# Reshaping a nanobody against an HPF/RaiA family protein

The target was an HPF/RaiA family ribosome-associated protein from a Gammaproteobacteria bacterium.

Target sequence: MQIHVKVPSPAMARRIEQLTRFYLTGLISETGDVRISLESVHDRLGSLLCRCRVAAVGIVVEETQGDPVLATTRALDRTVRTLRRGRVPGQFRRTL

Starting nanobody (VHH): QVQLVESGGGLVQAGGSLRLSCAASGSIFSLYDMGWYRQAPGKQRDFLAVIFVDGVTFYADSVKGRFTISRDNAKNTAYLQMNSLKVEDTAVYYCAAIDSDSNKRAYWGQGTQVTVSS

A model of the two together, with the target as the first chain:
């Protein structure tokens, strides 16, 4: 799986790539593309929030939270759940 | 090639605790990020937790606050401490290793059964 990361810093980019790999291992093929981004946004009241967007295998998930770690892990959790709905129950999938 | 063997599974009553171990051999353990996964009968495999080579950890929402991942590089072992166990935690538990630099592939253990009775 190829992971494309768009985040504010190189240290954050490496961490987000590693985390995405652990969450999605076994769900995305070795040739599959994953795009993940983290950006700052403001709500209607001007509060600073973090938005994480995950795009993979024809699905897009967005999570907006006050904390960037929470936004990332919730976006990844929802991505995993969405990918599982497209699979046959009882299959064990190995990653190569 | 890294080889992984899980241990510490068994039968436990709900509310109880277990500690799983993942012993690694055949490669330099300190270069691997370590994860725990589980698979219940008839279900797909679930990610649970990761511990990176620098000791930073992350948890899936379903186990946050109840499970703790750790590692001991001197013993070439990763651990999963599982507390406040529920019947829905019943599964085969797998450890995984991914080289922190190459990311080429995951290596898997054979799994250890955890059964939580009510």
């Amino acid at each position: 799986m190829q992971i494309h990361v768009k985040v504010p810093s190189p240290a954050m980019a490496r961490r987000i790539e590693q985390l995405t790999r652990f969450y999605l291992t076994g769900l995305i093929s070795e040739t599959g593309d994953v795009r993940i981004s983290l950006e700052s946004v403001h709500d209607r009241l001007g509060s600073l929030l973090c938005r994480c967007r995950v795009a993979a295998v024809g699905i897009v998930v967005e999570e907006t939270q006050g904390d960037p770690v929470l936004a990332t892990t919730r976006a990844l959790d929802r991505t995993v759940r969405t990918l599982r709905r497209g699979r046959v129950p009882g299959q064990f999938r190995r990653t190569l | 090639q890294v080889q992984l063997v899980e241990s510490g599974g068994g039968l436990v009553q709900a509310g109880g605790s277990l500690r799983l171990s993942c012993a690694a051999s055949g490669s330099i353990f300190s270069l691997y990020d370590m994860g725990w996964y589980r698979q219940a009968p008839g279900k797909q495999r679930d990610f649970l937790a990761v511990i990176f080579v620098d000791g930073v950890t992350f948890y899936a929402d379903s186990v946050k606050g109840r499970f703790t991942i750790s590692r001991d590089n001197a013993k070439n072992t990763a651990y999963l401490q599982m507390n406040s166990l529920k019947v829905e935690d019943t599964a085969v538990y797998y450890c995984a290793a991914i080289d922190s630099d190459s990311n080429k592939r995951a290596y898997w253990g054979q799994g250890t059964q955890v059964t939580v009775s009510s």

All structures and binding effects here came from calculation, not experiment. Numbering runs sequentially along each chain rather than by an antibody scheme.

The starting nanobody lay across a largely helical surface. Binder D33, F47, V50 and I98 surrounded target F22, whose backbone hydrogen-bonded to binder Y37. In CDR2, F52, V56 and F58 rested against target R15, and D54 formed a salt bridge with it. From the framework, D46 paired with target R84 and W108 touched target T25, while D61 sat near the like-charged target D77.

## Trial 1

F52Y+Y59R+I98T was predicted to weaken binding greatly relative to the start. Binder F52 had covered target R15, Q18 and L19, the Y59 backbone had hydrogen-bonded to target Y23, and I98 had leaned on target R21 and F22. All three became more polar, but no reliable pose emerged to show which change mattered.

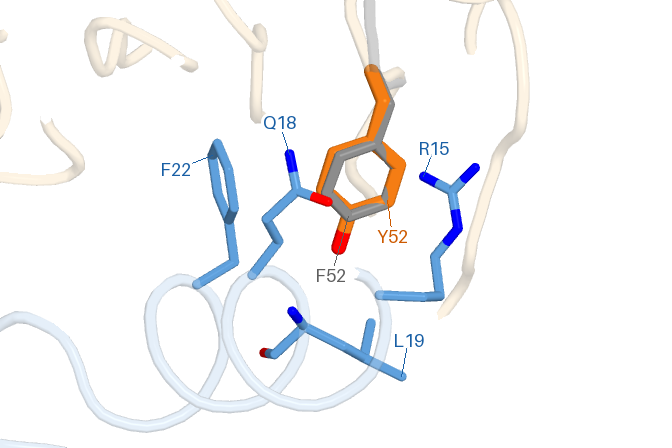
F52Y laid onto the earlier pose, with the old side chain gray, the new one orange, and target R15, Q18, L19 and F22 blue. Only one of the repeated predictions is pictured each time, with dashes for its possible hydrogen bonds; the description keeps to bonds found in a majority of the models.

## Trial 2

V56L+K104M scored below the starting design. Leucine only grazed target R15, where valine had packed. Methionine reached target R21, whereas lysine had held no steady contact, and binder S100 gained a backbone hydrogen bond to target R14. Looser packing at R15 may have outweighed those gains, though the changes were not separated.

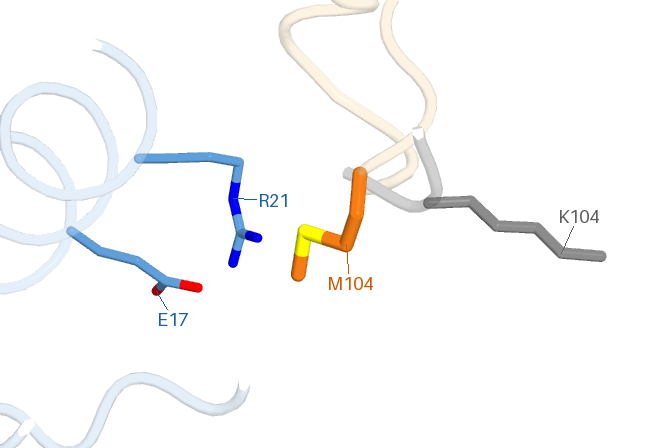
K104M beside target E17 and R21.

## Trial 3

D54Q+Y59I+I98V was strongly disfavored by the calculation, and the variant could not be placed with confidence. Glutamine removed the charge that binder D54 had offered target R15, and valine shortened the side chain facing target R21 and F22. Binder Y59 had bonded through its backbone, so the effect of replacing its ring was harder to judge.

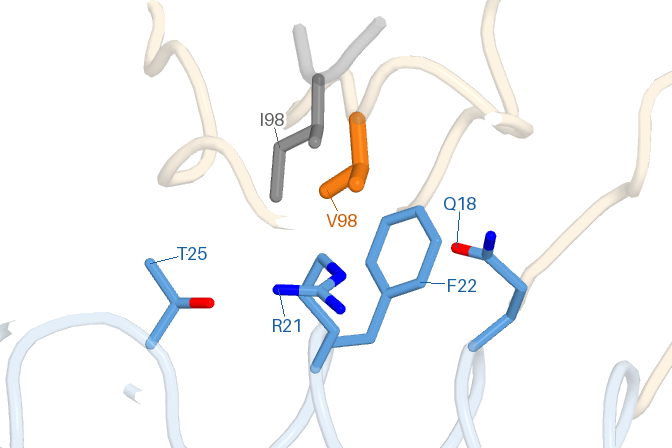
I98V with target Q18, R21, F22 and T25.

## Trial 4

M34N+F52T was expected to reduce affinity sharply, and it gave no dependable pose. Threonine probably could not cover target R15, Q18 and L19 as the binder's F52 ring had. Binder M34 had only brushed target F22, but this position usually points into the nanobody core, where asparagine could disturb the fold.

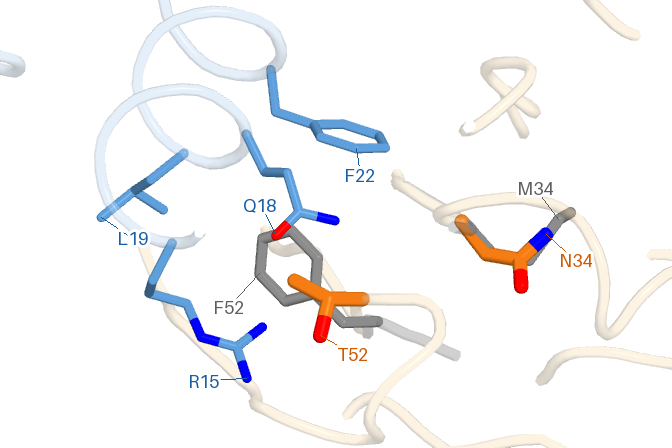
M34N+F52T laid onto the earlier pose, with target R15, Q18, L19 and F22.

## Trial 5

D33Y+F58P scored far below the start, which remained the best design so far. Binder D33 had hydrogen-bonded to target Q18 and touched F22, while binder F58 had spanned target R15, L19 and V69. Tyrosine might have crowded the first site, or proline distorted the strand at the second; the pose was too uncertain to tell.

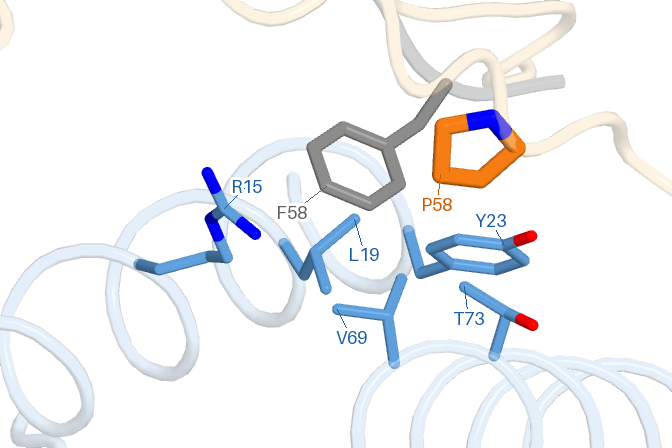
F58P with target R15, L19, Y23, V69 and T73.

## Trial 6

S100Q+D101E was predicted to strengthen binding, and both changes were carried forward. Serine had scarcely reached target Q18; the longer glutamine lay against it and hydrogen-bonded to target R21. Binder position 101 made no steady contact either way, although an indirect contribution could not be excluded. The gain came despite binder D33 losing its hydrogen bond to target Q18 and binder K104 approaching the positive target R21.

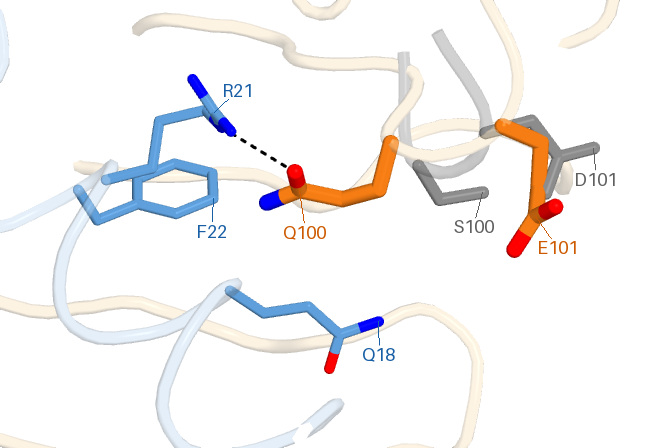
S100Q+D101E near target Q18, R21 and F22.

## Trial 7

I98L+Q100L scored far below the new best design and yielded no trustworthy pose. Leucine at binder position 100 could not reproduce glutamine's hydrogen bond to target R21, while I98L altered the branching against target R21 and F22. Losing a polar group beside a polar surface was a plausible cost, but it was not tested alone.

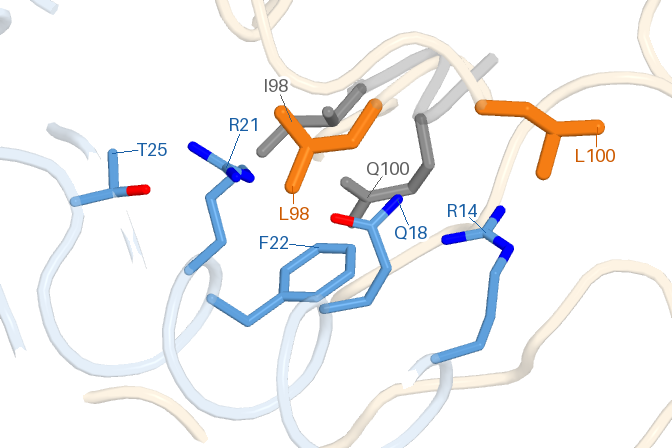
I98L+Q100L with target R14, Q18, R21, F22 and T25.

## Trial 8

G35V+D54Q+A96G was predicted to weaken binding greatly. Binder G35 and A96 had both been at the fringe of target F22, so valine may have crowded that ring while the new glycine loosened its support. The binder's D54 salt bridge to target R15 was also removed. With no convincing pose, these explanations stayed open.

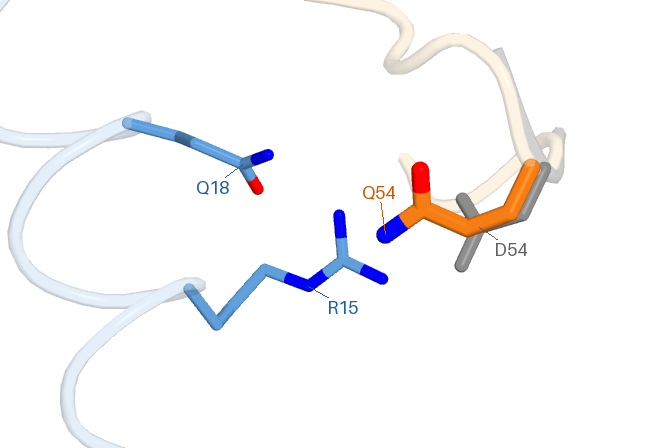
D54Q laid onto the earlier pose, beside target R15 and Q18.

## Trial 9

F58H+I98L+A106M was favored by the calculation and became the best design so far. Alanine had only skimmed target T25, whereas the long, flexible methionine lay across R21, F22 and T25. Histidine kept the packing on target L19 and T73 but gave up R15 and V69, and binder L98 retained isoleucine's partners.

Binder Y37 and Q44 picked up target T25 and L27, respectively, and binder N103 made a backbone hydrogen bond to target R21. Binder V56 lost its packing on target R15, and Q100 its hold on target Q18 and R21. Fuller coverage around T25 probably helped. Leucine was evidently acceptable at position 98 here, casting some suspicion on Q100L in trial 7.

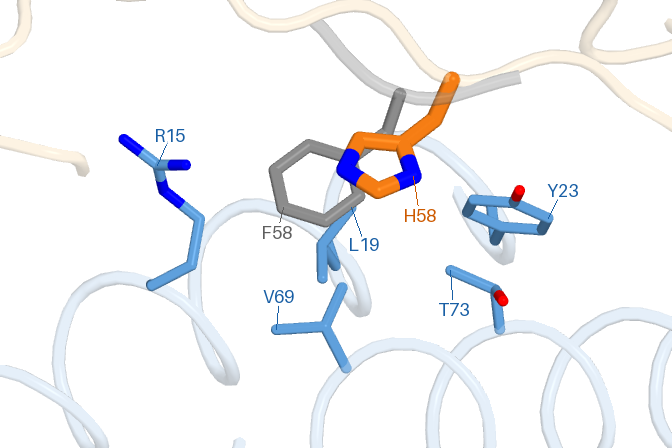
F58H with target R15, L19, Y23, V69 and T73.

## Trial 10

V53T+V56D+M106A was expected to reduce affinity. Alanine surrendered methionine's packing on target R21, F22 and T25, and binder Y37, F52 and Y59 also lost contacts. Binder position 53 still had no steady partner. Salt bridges from binder D56 to target R15 and from binder D61 to target R74 appeared, as did a hydrogen bond from binder H58 to target Y23. These polar gains apparently did not repay the losses.

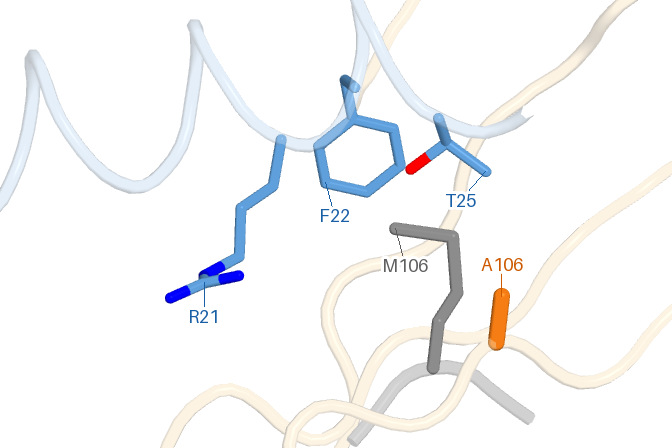
M106A against target R21, F22 and T25.

## Trial 11

V50I+Y59I scored below the best design so far. Binder I50 still met target F22, but position 59 lost its backbone hydrogen bond to target Y23. Binder L98 gained packing on target Q18 as F52 lost it, and the Y37 and Q44 contacts with target T25 and L27 disappeared. The pair may have seated the nanobody less snugly.

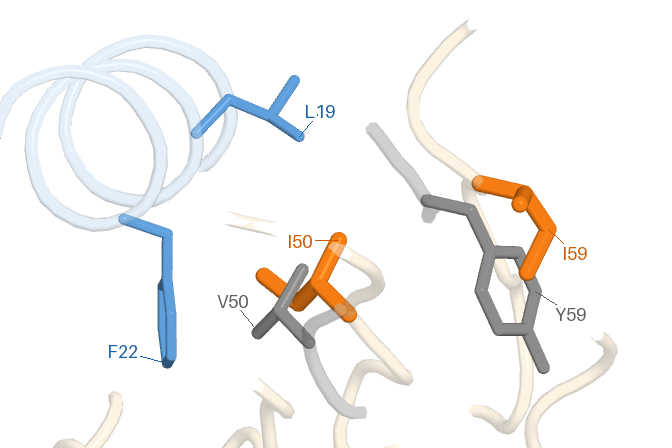
V50I+Y59I with target L19 and F22.

## Trial 12

F52Y+N103E was heavily disfavored by the calculation, with no well-defined pose. Binder F52 had fitted among target R15, Q18, L19 and F22, where an added hydroxyl may have lacked room or a partner. Binder N103 had made a backbone hydrogen bond to target R21, and glutamate could have shifted that loop. Either change might have been responsible.

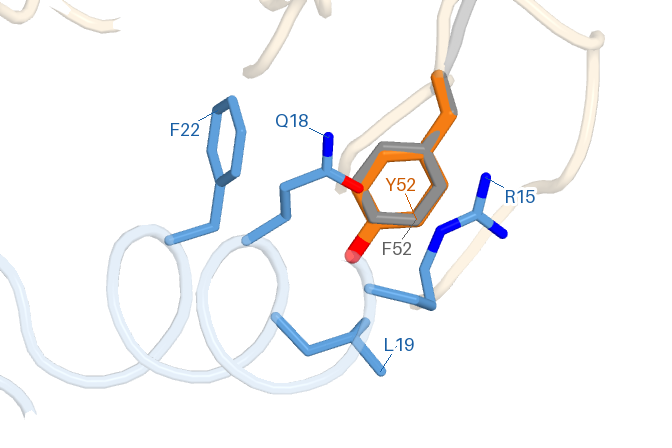
F52Y laid onto the earlier pose, among target R15, Q18, L19 and F22.

## Trial 13

Y59H+L98S was expected to enhance affinity, and both changes were kept. Serine gave up leucine's packing on target R21 but stayed against F22 and hydrogen-bonded to Q18. Histidine only brushed target Y23, without the earlier backbone bond.

Binder K104 now formed a salt bridge with target E17 and a backbone hydrogen bond to R21, and binder R45 gained a backbone hydrogen bond to target R84. Some packing by binder Y37, Q44 and F52 was lost. The smaller serine may have let CDR3 settle against the helix's polar residues, though its share could not be separated from histidine's.

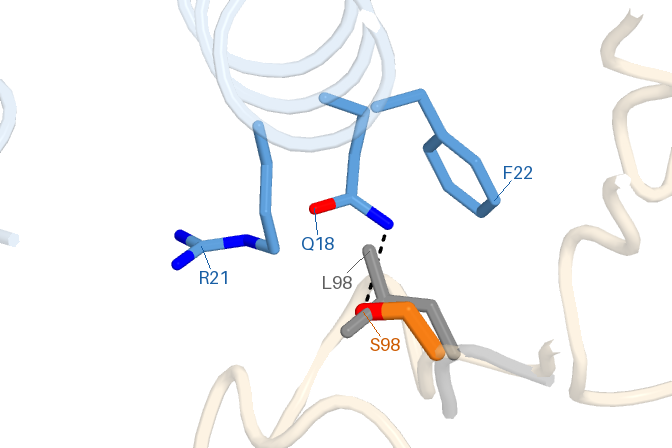
L98S with target Q18, R21 and F22.

## Trial 14

D33S+F52Y+H59W scored far below the new best design, and its placement was unresolved. Serine shortened binder D33, which had again been hydrogen-bonding to target Q18 beside F22, and tryptophan added bulk near target Y23. F52Y had now accompanied large predicted losses in different backgrounds, suggesting that the patch around target L19 preferred an unsubstituted ring.

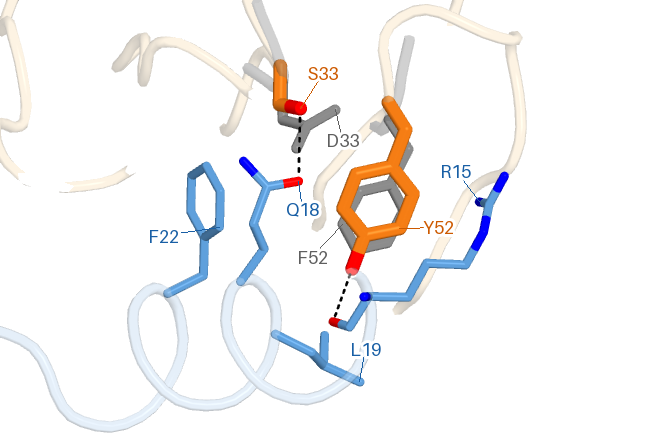
D33S+F52Y with target R15, Q18, L19 and F22.

## Trial 15

G35A+M106L was predicted to weaken binding, and the pose shifted. Alanine pressed on target F22, while leucine held F22 and T25 but lost methionine's contact with R21. Binder S98 lost its hydrogen bond to target Q18, and K104 lost its salt bridge to target E17 and its packing on R21. Renewed contacts from binder F52 and N103 apparently did not make up for this.

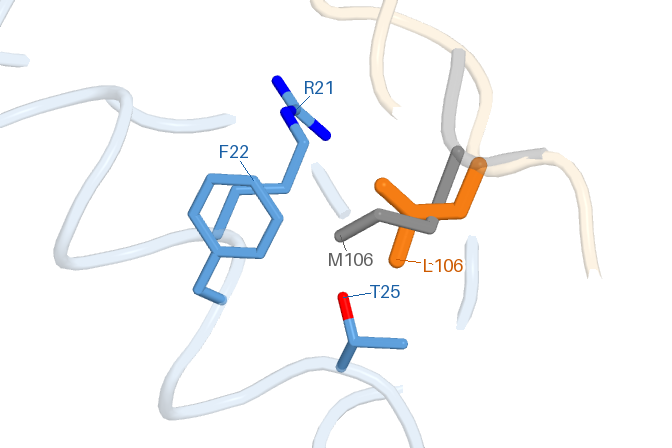
M106L against target R21, F22 and T25.

## Trial 16

G35Y+H58G was expected to reduce affinity greatly. Tyrosine placed a large ring where binder G35 had left room for target F22, and glycine removed the side chain covering target L19 and T73. Crowding at one site and a gap at the other seemed likely, but no credible pose was available to confirm either.

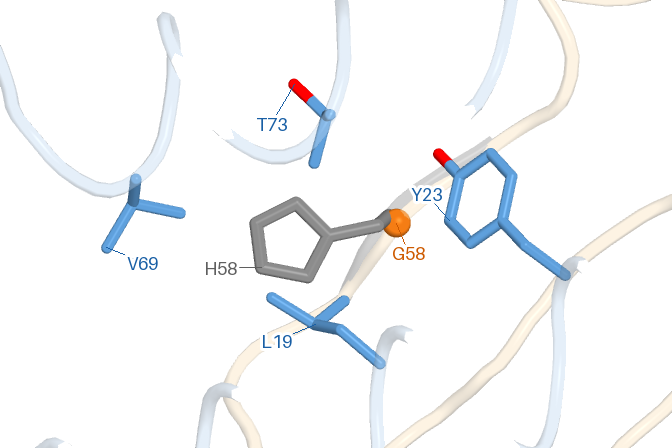
H58G laid onto the earlier pose, with target L19, Y23, V69 and T73.

## Trial 17

D54Q+D99Q was strongly disfavored by the calculation and left the pose uncertain. Binder D54 had paired with target R15, whereas D99 had hardly touched target Q18. Both changes removed negative charge from a binder facing an arginine-rich surface. Every variant containing D54Q had scored very poorly, consistent with a valuable salt bridge, although that change was never made alone.

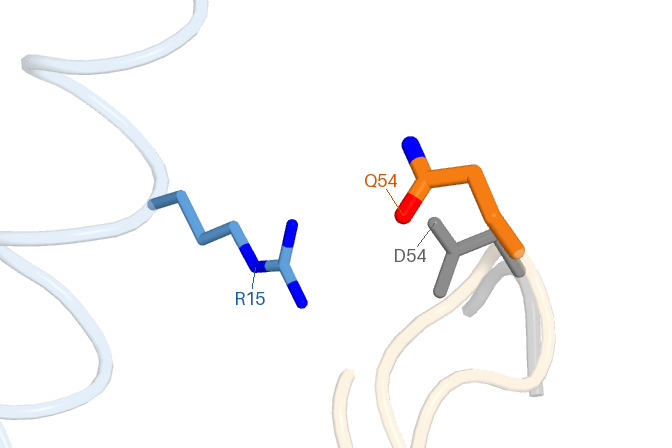
D54Q beside target R15.

## The final design and what this target wants

The best design overall came from trial 13 and scored far above the start, with a confidently predicted interface. It carried F58H+Y59H+I98S+S100Q+D101E+A106M.

Final sequence: QVQLVESGGGLVQAGGSLRLSCAASGSIFSLYDMGWYRQAPGKQRDFLAVIFVDGVTHHADSVKGRFTISRDNAKNTAYLQMNSLKVEDTAVYYCAASDQESNKRMYWGQGTQVTVSS

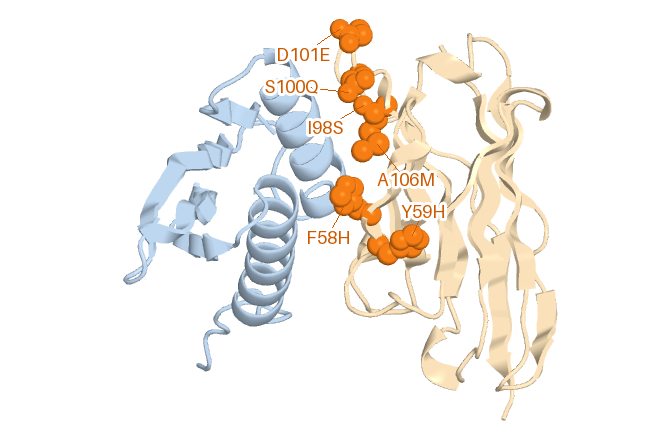
The whole final complex, with the target pale blue, the binder pale orange and side chains that differ from the start as orange spheres.

Because changes always came in groups, preferences at single positions remained inferences. The predictions favored a close-fitting pocket for target F22, lined by binder D33, Y37, F47, V50, S98 and M106, with G35 left small. A long, flexible hydrophobic side chain at binder position 106 covered target R21, F22 and T25. Target L19 was best served by phenylalanine at binder position 52 and a ring, such as histidine, at 58.

Around that core, the predictions favored polar partners: acidic binder D54 and D46 for target R15 and R84, basic binder K104 for target E17, and hydrogen bonds from binder D33 and S98 to target Q18. An extra salt bridge did not rescue a variant that lost packing. The changes to avoid, by these calculations, were bulk at binder position 35, tyrosine or threonine at 52, loss of the charge at 54, proline or glycine at 58, and a shorter reach at 106.